Varying a minibinder against a bacterial DUF4440 protein

The target is a bacterial protein containing a DUF4440 domain. Its sequence is: MKARVFLFLALVLLSYSSIAQETDSLRQEIEKLDLAHAKAIFTSDAKALDQLMDDQVTVNHPTNRIVNEKAELLKLMKSGVIRYSSFQRYPEKFLFFKDMVIVMGNEEVVPAKGAPNAGNKLKRRYTNIWMKKDNTWKLTVRHANNECLDI

The binder is a helical miniprotein of 92 residues, and it starts as: PADLDAMSPEELLAWLRRQAPEAPDDDDFREAAFQVLQAAMRQFRREGKSDAAMMEFVEGVADIYRANAGRFGVSPEDAEDFIYYMRWYGEQ

Modelled complex:
Amino acid sequence: MKARVFLFLALVLLSYSSIAQETDSLRQEIEKLDLAHAKAIFTSDAKALDQLMDDQVTVNHPTNRIVNEKAELLKLMKSGVIRYSSFQRYPEKFLFFKDMVIVMGNEEVVPAKGAPNAGNKLKRRYTNIWMKKDNTWKLTVRHANNECLDI
Amino acid sequence: PADLDAMSPEELLAWLRRQAPEAPDDDDFREAAFQVLQAAMRQFRREGKSDAAMMEFVEGVADIYRANAGRFGVSPEDAEDFIYYMRWYGEQ
């Protein structure tokens, strides 16, 4: 009788530990992808961006426009008009849903020479929505806005 | 150092044309184009001018860039890629 109670409690405890490890493992996987996406923007790596983004990716872009085609995003990167001399992303919060992880945080960027606001530090809030499609995590929705510093 | 915020739209375009022979490279000329666009955007916002009037000005800047991009070794295709983004930027 005592052995059956201990076995039940042990199975419950093992189940909780397994769920926590799976969530922590998923958080680490998504964090790596989210930072890889930031690196791909910083290095203008169109191949990495193409691999990380869903074909139907939609971006509410910090240039105050919605871009709803991956090809248009890649064209903007290839043109050299969106370039950075510094790009740092800081994930702050992860929200877990079925086949979806939402990452929220901040970015600090400096546009490169030849870009608008070249040399000026821009602070951003961002939200990235990663969705699992065909066993692969893809960036599907991104929002980023430049913070207003005028008080 | 010119005071772009004191210039009319026509003066801004004339100023940008004068930068082309003086710019050391394409990056400097692109920065001059964005400075002109930003000055016009501030002016048009202050004066309540329409989005259509702003886009007409953007096309003036685009024409100047297109005419001069070859001086910096920029291909016609690469010039049109930059102009595409310039229009996109001006639609704010």

The site on the target spans strand residues H61, R65 and V67, a helix carrying E72, K75 and L76, a loop containing V81, I82 and R83, and another loop from K113 to A118. The binder meets it mainly with its second and fourth helices. Every structure and outcome here comes from computer predictions, with nothing measured. Each mutant is made from, and compared with, the best design so far, called the incumbent.

The first mutant is D28P+Y85R. Binder D28 forms a salt bridge with target K113, while Y85 rests against target L76, V81 and I82. This variant is predicted to lose a great deal of affinity, and the starting design stays. No reliable pose emerges. Proline may disturb the second helix, or arginine may sit badly on a nonpolar patch, but the two effects cannot be separated.

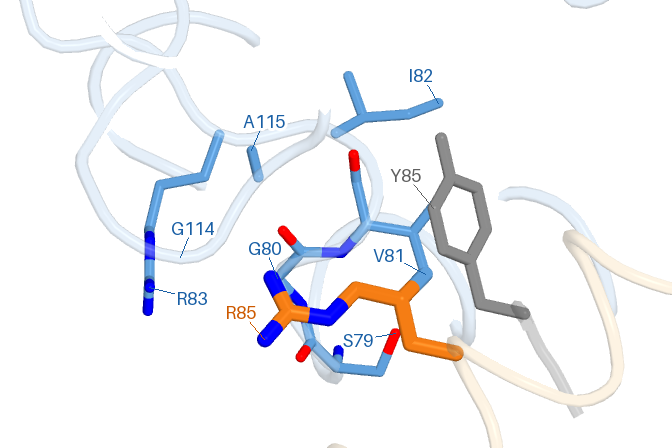
Y85R is shown near target V81, I82 and R83, with the old side chain gray, the new one orange and target residues blue. The close-ups each come from a single predicted structure, whose polar contacts are dashed; the discussion ignores those that don't recur across predictions.

F34Y adds a hydroxyl to a ring in the binder's second helix that lies against target A115 and P116. The result is a predicted loss of affinity. The mutant cannot be placed with confidence, but a polar group may be awkward beside these nonpolar side chains.

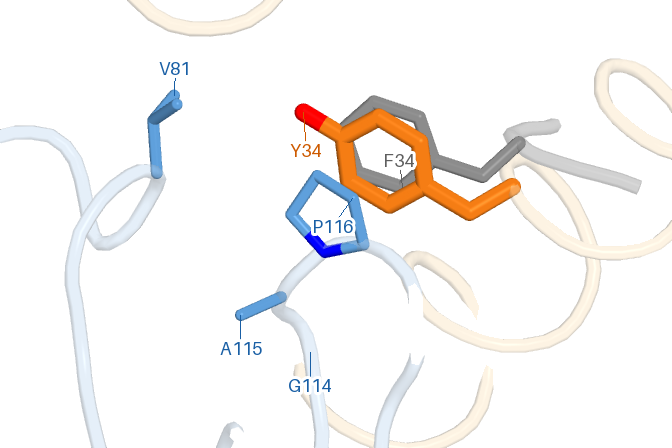
F34Y is shown with target V81, G114, A115 and P116.

E91R reverses a charge near the binder's end, where E91 forms a salt bridge with target R65. Against the incumbent, predicted binding is stronger, and E91R is carried forward. The new arginine sits close to target R65, positive beside positive. That would ordinarily be unfavorable, so the contacts do not explain the gain.

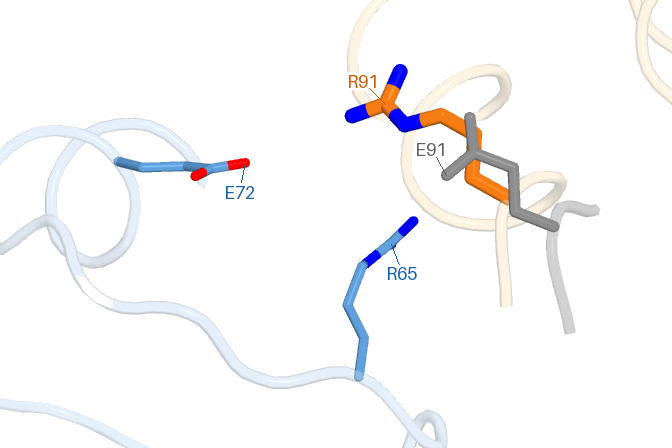
E91R is shown with target R65 and E72.

F34Y is now made on the E91R design, where the binder's phenylalanine still touches target A115 and P116. The variant is expected to bind far more weakly. Again there is no trustworthy pose, and the hydroxyl remains the likely cause, since it is the only difference.

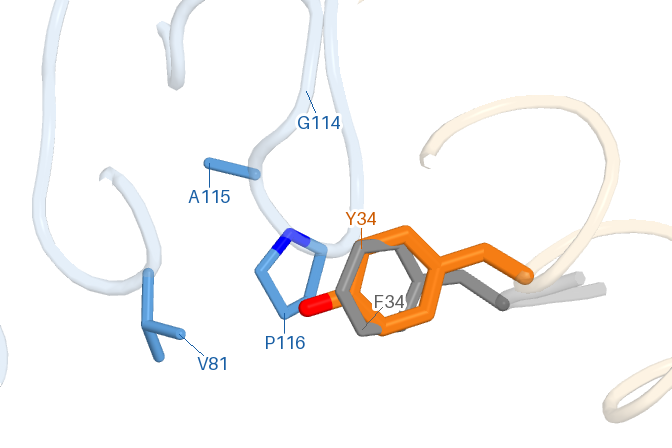
F34Y appears beside target V81 and G114 to P116.

Y84E+W88E puts two acids into the binder's fourth helix. Y84 leans on target K75, while W88 covers target R65, V67 and L76 and makes a backbone hydrogen bond to R65. The pair brings a large predicted loss of affinity, with no dependable pose. Glutamate offers little of an aromatic ring's broad packing surface and is costly to bury, which could matter at either position.

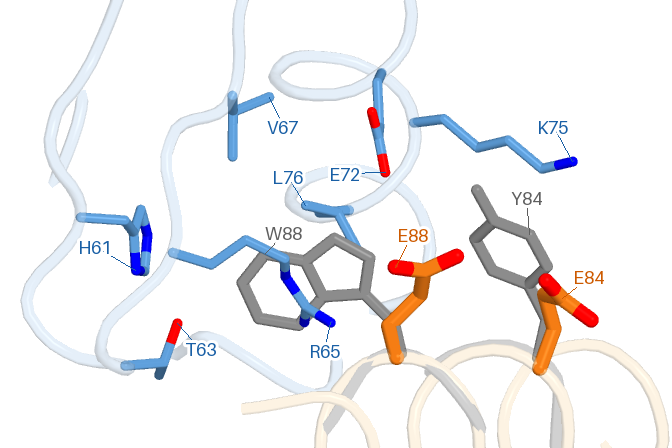
Y84E+W88E is laid onto the earlier design's pose, near target R65, V67, K75 and L76.

F82H changes a ring in the binder's fourth helix that touches target V81. Compared with the incumbent, modelled binding is stronger, so F82H joins E91R. Histidine keeps the V81 contact. Elsewhere, binder R30 gains a hydrogen bond to the backbone of target G114, and binder D81 and Y84 reach target S79 and L76, respectively. Salt bridges from binder D25 to target K113 and from D27 to target R83 disappear, as does the contact of F34 with target A115. The smaller, more polar ring may let the binder settle differently.

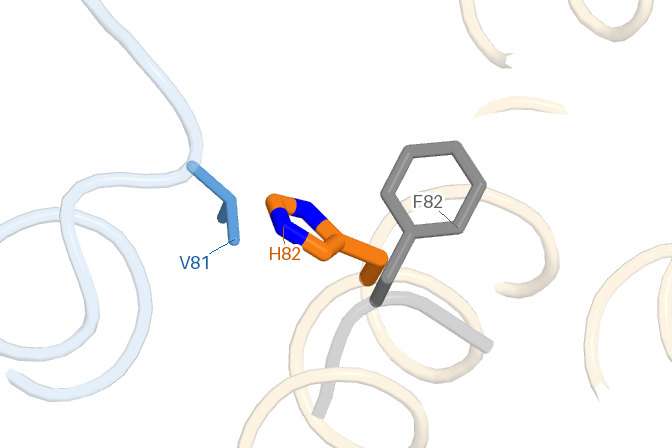
F82H is shown with target V81.

F34Y+Y84L alters both contacting helices. In the incumbent, F34 touches target P116, and Y84 touches target K75 and L76. This variant is predicted to lose affinity. Y34 lies against target A115 and P116, and L84 against target E72 and L76. Binder D81 gains a salt bridge with target K75, but W88 leaves target T63 and Q92 loses a hydrogen bond to target N64. The trade appears unfavorable, though neither replacement can be singled out.

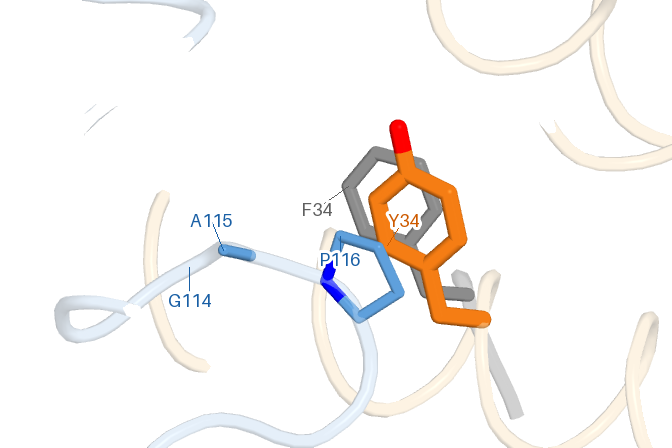
F34Y is shown with target G114, A115 and P116.

D27N+F34R removes an acid and adds a base in the second helix, where D27 contacts target K113 and G114, and F34 contacts target P116. The outcome is a steep fall in predicted affinity, and the binder's placement is uncertain. A more positive helix may suit the neighborhood of target K113 poorly, or arginine may be a poor substitute for a ring against proline.

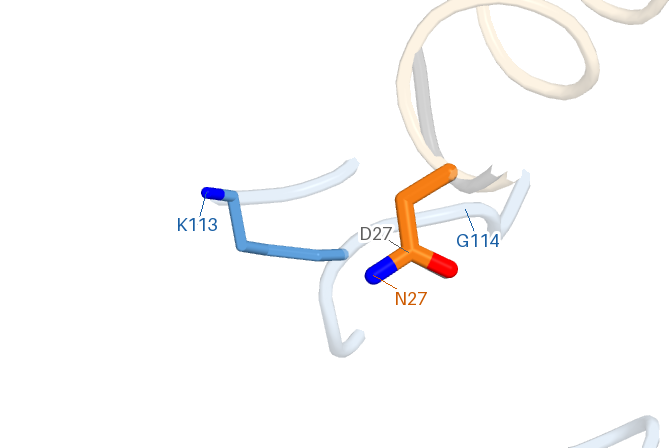
D27N is laid onto the earlier design's pose beside target K113 and G114.

R30H+F34L changes the same helix. Binder R30 lies against target G114 and hydrogen bonds to its backbone, while F34 rests on target P116. Next to the incumbent, computed binding is far weaker. No pose is reliable. Histidine may be too short to keep arginine's hydrogen bond, but this pair cannot show what leucine does alone.

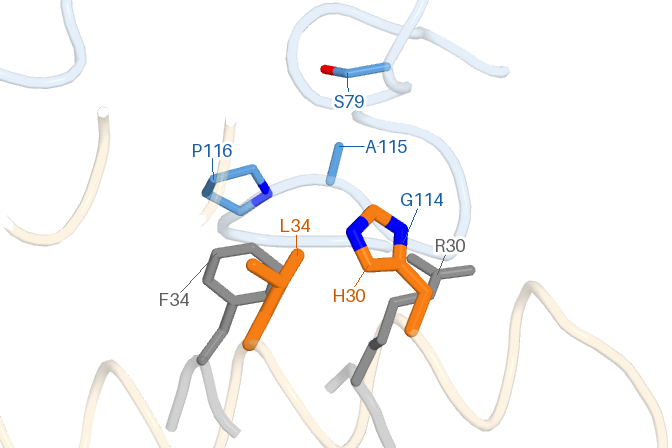
R30H+F34L is shown with target S79 and G114 to P116.

H82I+W88Y lies in the fourth helix. H82 touches target V81, while W88 spreads over target H61, T63, R65, V67, E72 and L76 and hydrogen bonds to E72. The variant is expected to lose much of its affinity. The pose shifts, leaving I82 only grazing target V81 and Y88 against target T63 and N64. Binder D27 regains its salt bridge with target R83, but both D27 and E31 stop packing against target G114. Tyrosine may not fill the space of tryptophan's double ring, although isoleucine could also contribute.

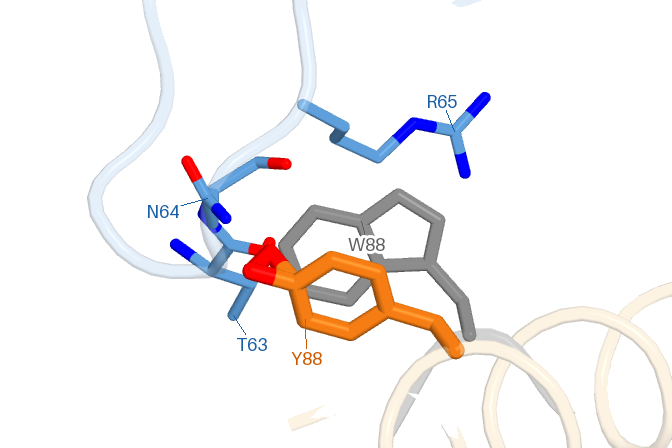
W88Y is shown near target T63, N64 and R65, with the old binder laid onto the new pose.

F34Y is next made alone on the E91R+F82H design, whose F34 meets target P116. It gives a predicted drop in affinity. Tyrosine keeps that contact. Binder D81 exchanges its contact with target S79 for a salt bridge with K78, binder Y85 reaches target L76, and W88 stops packing against target E72. These changes offer no clear explanation, but the hydroxyl has now been disfavored in three backgrounds.

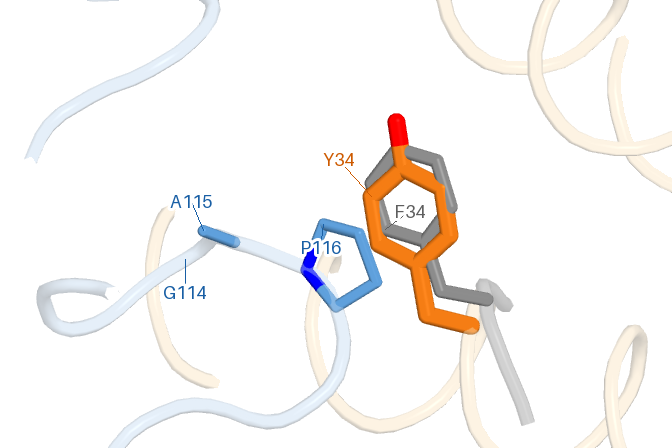
F34Y appears beside the target loop residues G114 to P116.

Y89R replaces a ring in the binder's fourth helix that also rests against target P116. Relative to the incumbent, predicted binding is far weaker, and no convincing pose is found. Aromatic rings often stack well on proline, and a flexible, charged arginine probably cannot supply the same fit.

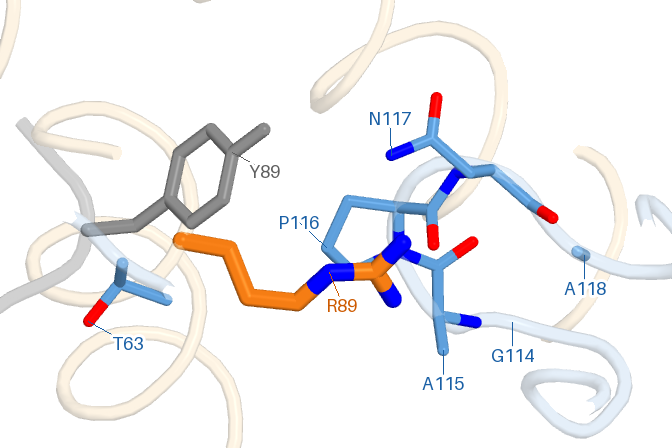
Y89R is laid onto the earlier design's pose near target T63, P116 and N117.

Y84K+Y85M replaces neighboring binder tyrosines, the first touching target K75 and L76, the second target V81, I82 and P116. The variant is predicted to lose affinity heavily. With no reliable pose, the cause is open. Lysine could be repelled by target K75, and either replacement could disturb the packing.

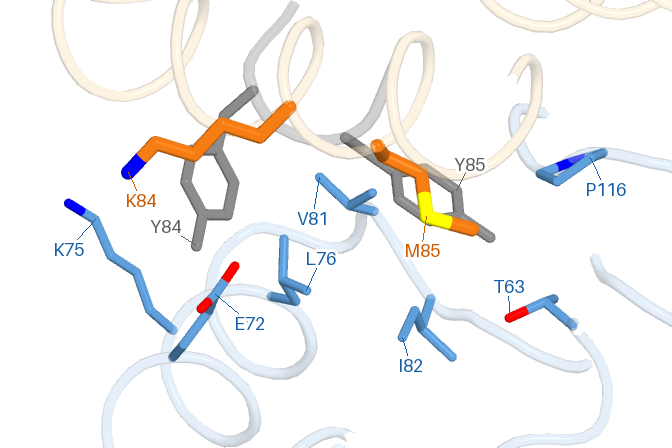
Y84K+Y85M is shown with target K75, L76, V81, I82 and P116.

F34N puts a small amide where the binder's ring meets target P116. It produces a large loss of computed affinity, and the binder cannot be confidently positioned. Together with the tyrosine results, this suggests that the position needs a nonpolar surface against the target loop.

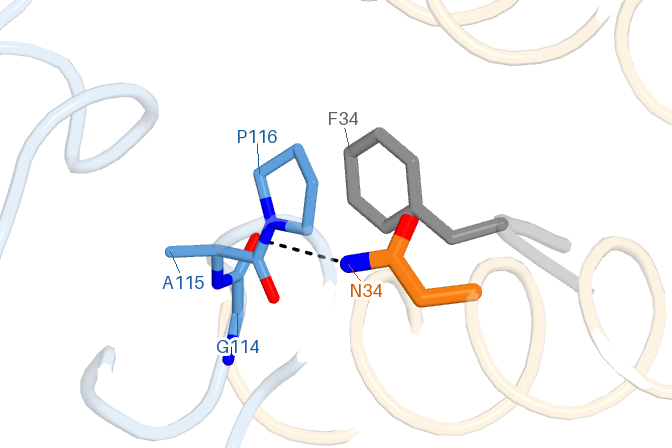
F34N is shown with target G114, A115 and P116.

E31T+Y85G shortens one side chain and removes another. Binder E31 touches target G114 and A118 and hydrogen bonds to the G114 backbone, while Y85 covers target V81, I82 and P116. Against the incumbent, modelled binding is stronger, and both replacements are kept. T31 preserves the hydrogen bond, and G85 only brushes target S79 and V81. Binder F34 now reaches V81, which H82 leaves, and binder D27 trades packing against target G114 for a hydrogen bond between their backbones. Binder R30 also comes near the like charge of target R83. Glycine usually destabilizes a helix, but removing the bulky ring may let the binder seat differently. Neither replacement can be credited alone.

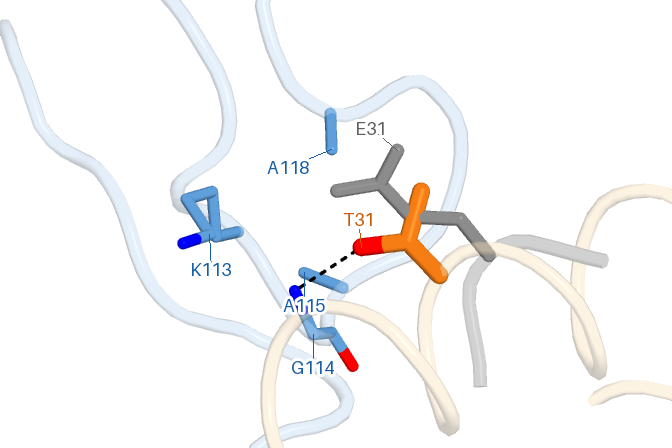
E31T is shown with target K113, G114, A115 and A118.

R30E+F34V is made on this new incumbent, where R30 hydrogen bonds to the backbone of target G114 and sits near target R83, and F34 contacts target V81, G114, A115 and P116. The result is lower predicted affinity. E30 hardly reaches target S79 and G114, and V34 retains only P116. Binder D27 also loses its backbone hydrogen bond, though D28 gains packing against target K113. The shorter side chains may give up more than is gained by relieving the charge repulsion.

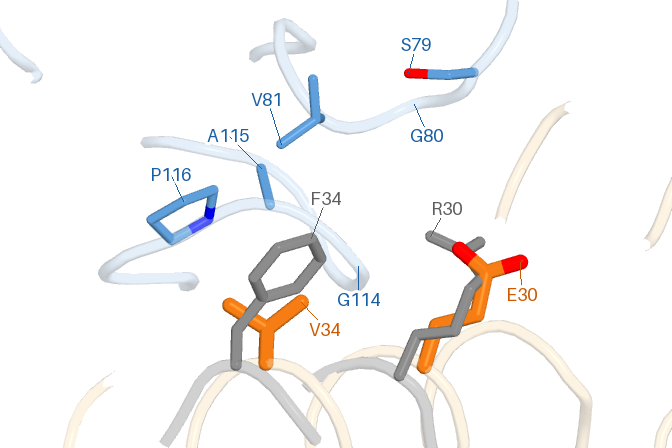
R30E+F34V is shown with target S79, V81, G114 and P116.

F34L alone replaces the same ring, which lies against target V81 and G114 to P116. The variant is expected to keep about the affinity of the incumbent, which stays in place. Leucine holds G114, A115 and P116 but not V81, and binder D28 gains packing against target K113. A sizeable nonpolar side chain apparently suffices here. That casts suspicion on R30H in the earlier R30H+F34L mutant, although the background was different.

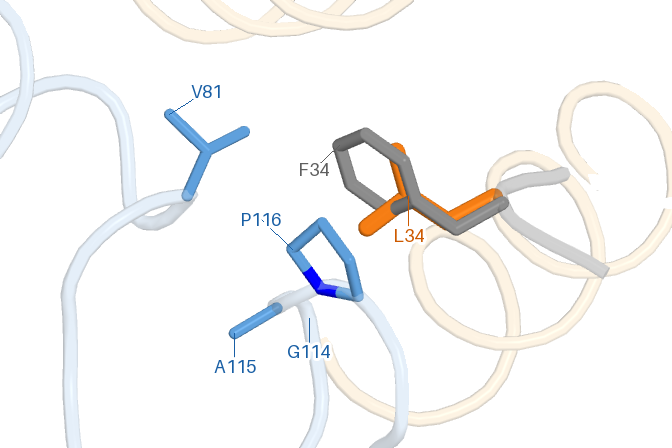
F34L is shown with target V81, G114, A115 and P116.

The best design overall is E31T+F82H+Y85G+E91R, with a confidently modelled interface and far stronger predicted binding than the start. Its sequence is: PADLDAMSPEELLAWLRRQAPEAPDDDDFRTAAFQVLQAAMRQFRREGKSDAAMMEFVEGVADIYRANAGRFGVSPEDAEDHIYGMRWYGRQ

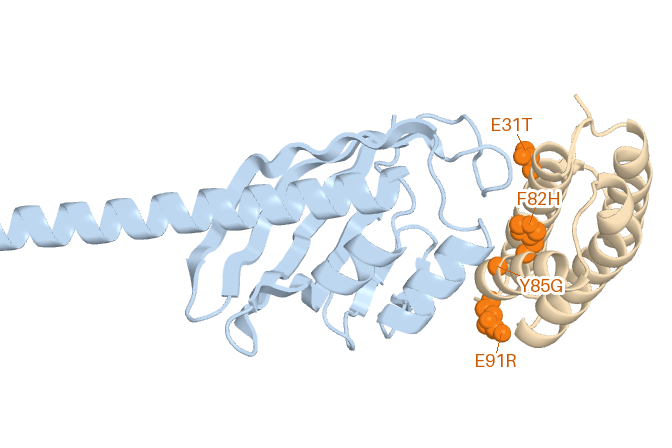
The final complex shows the target in pale blue, the binder in pale orange and the side chains that differ from the start as orange spheres.

The predictions favor a binder that surrounds target P116 with nonpolar surface. At binder position 34, that means phenylalanine or, in the final background, leucine, while tyrosine and asparagine are best avoided. At 89, tyrosine is strongly preferred to arginine. Binder D27, R30 and T31 hold the same loop through hydrogen bonds to the backbone of target G114, and the acids D25 and D28 pair with target K113.

Across the target's strands and helix, the predictions favor keeping the broad tryptophan at binder position 88 and the tyrosine at 84, although both were changed only in pairs. Histidine is preferred to phenylalanine at 82, where it ends up hydrogen bonded to the backbone of target S79. Position 85 can be as small as glycine, at least alongside T31, and 91 does better as arginine than as glutamate despite the nearby target R65. The clearest thing to avoid is charge in place of the interface rings: every mutant that puts a charged residue at binder position 34, 84, 85, 88 or 89 is predicted to bind far more weakly.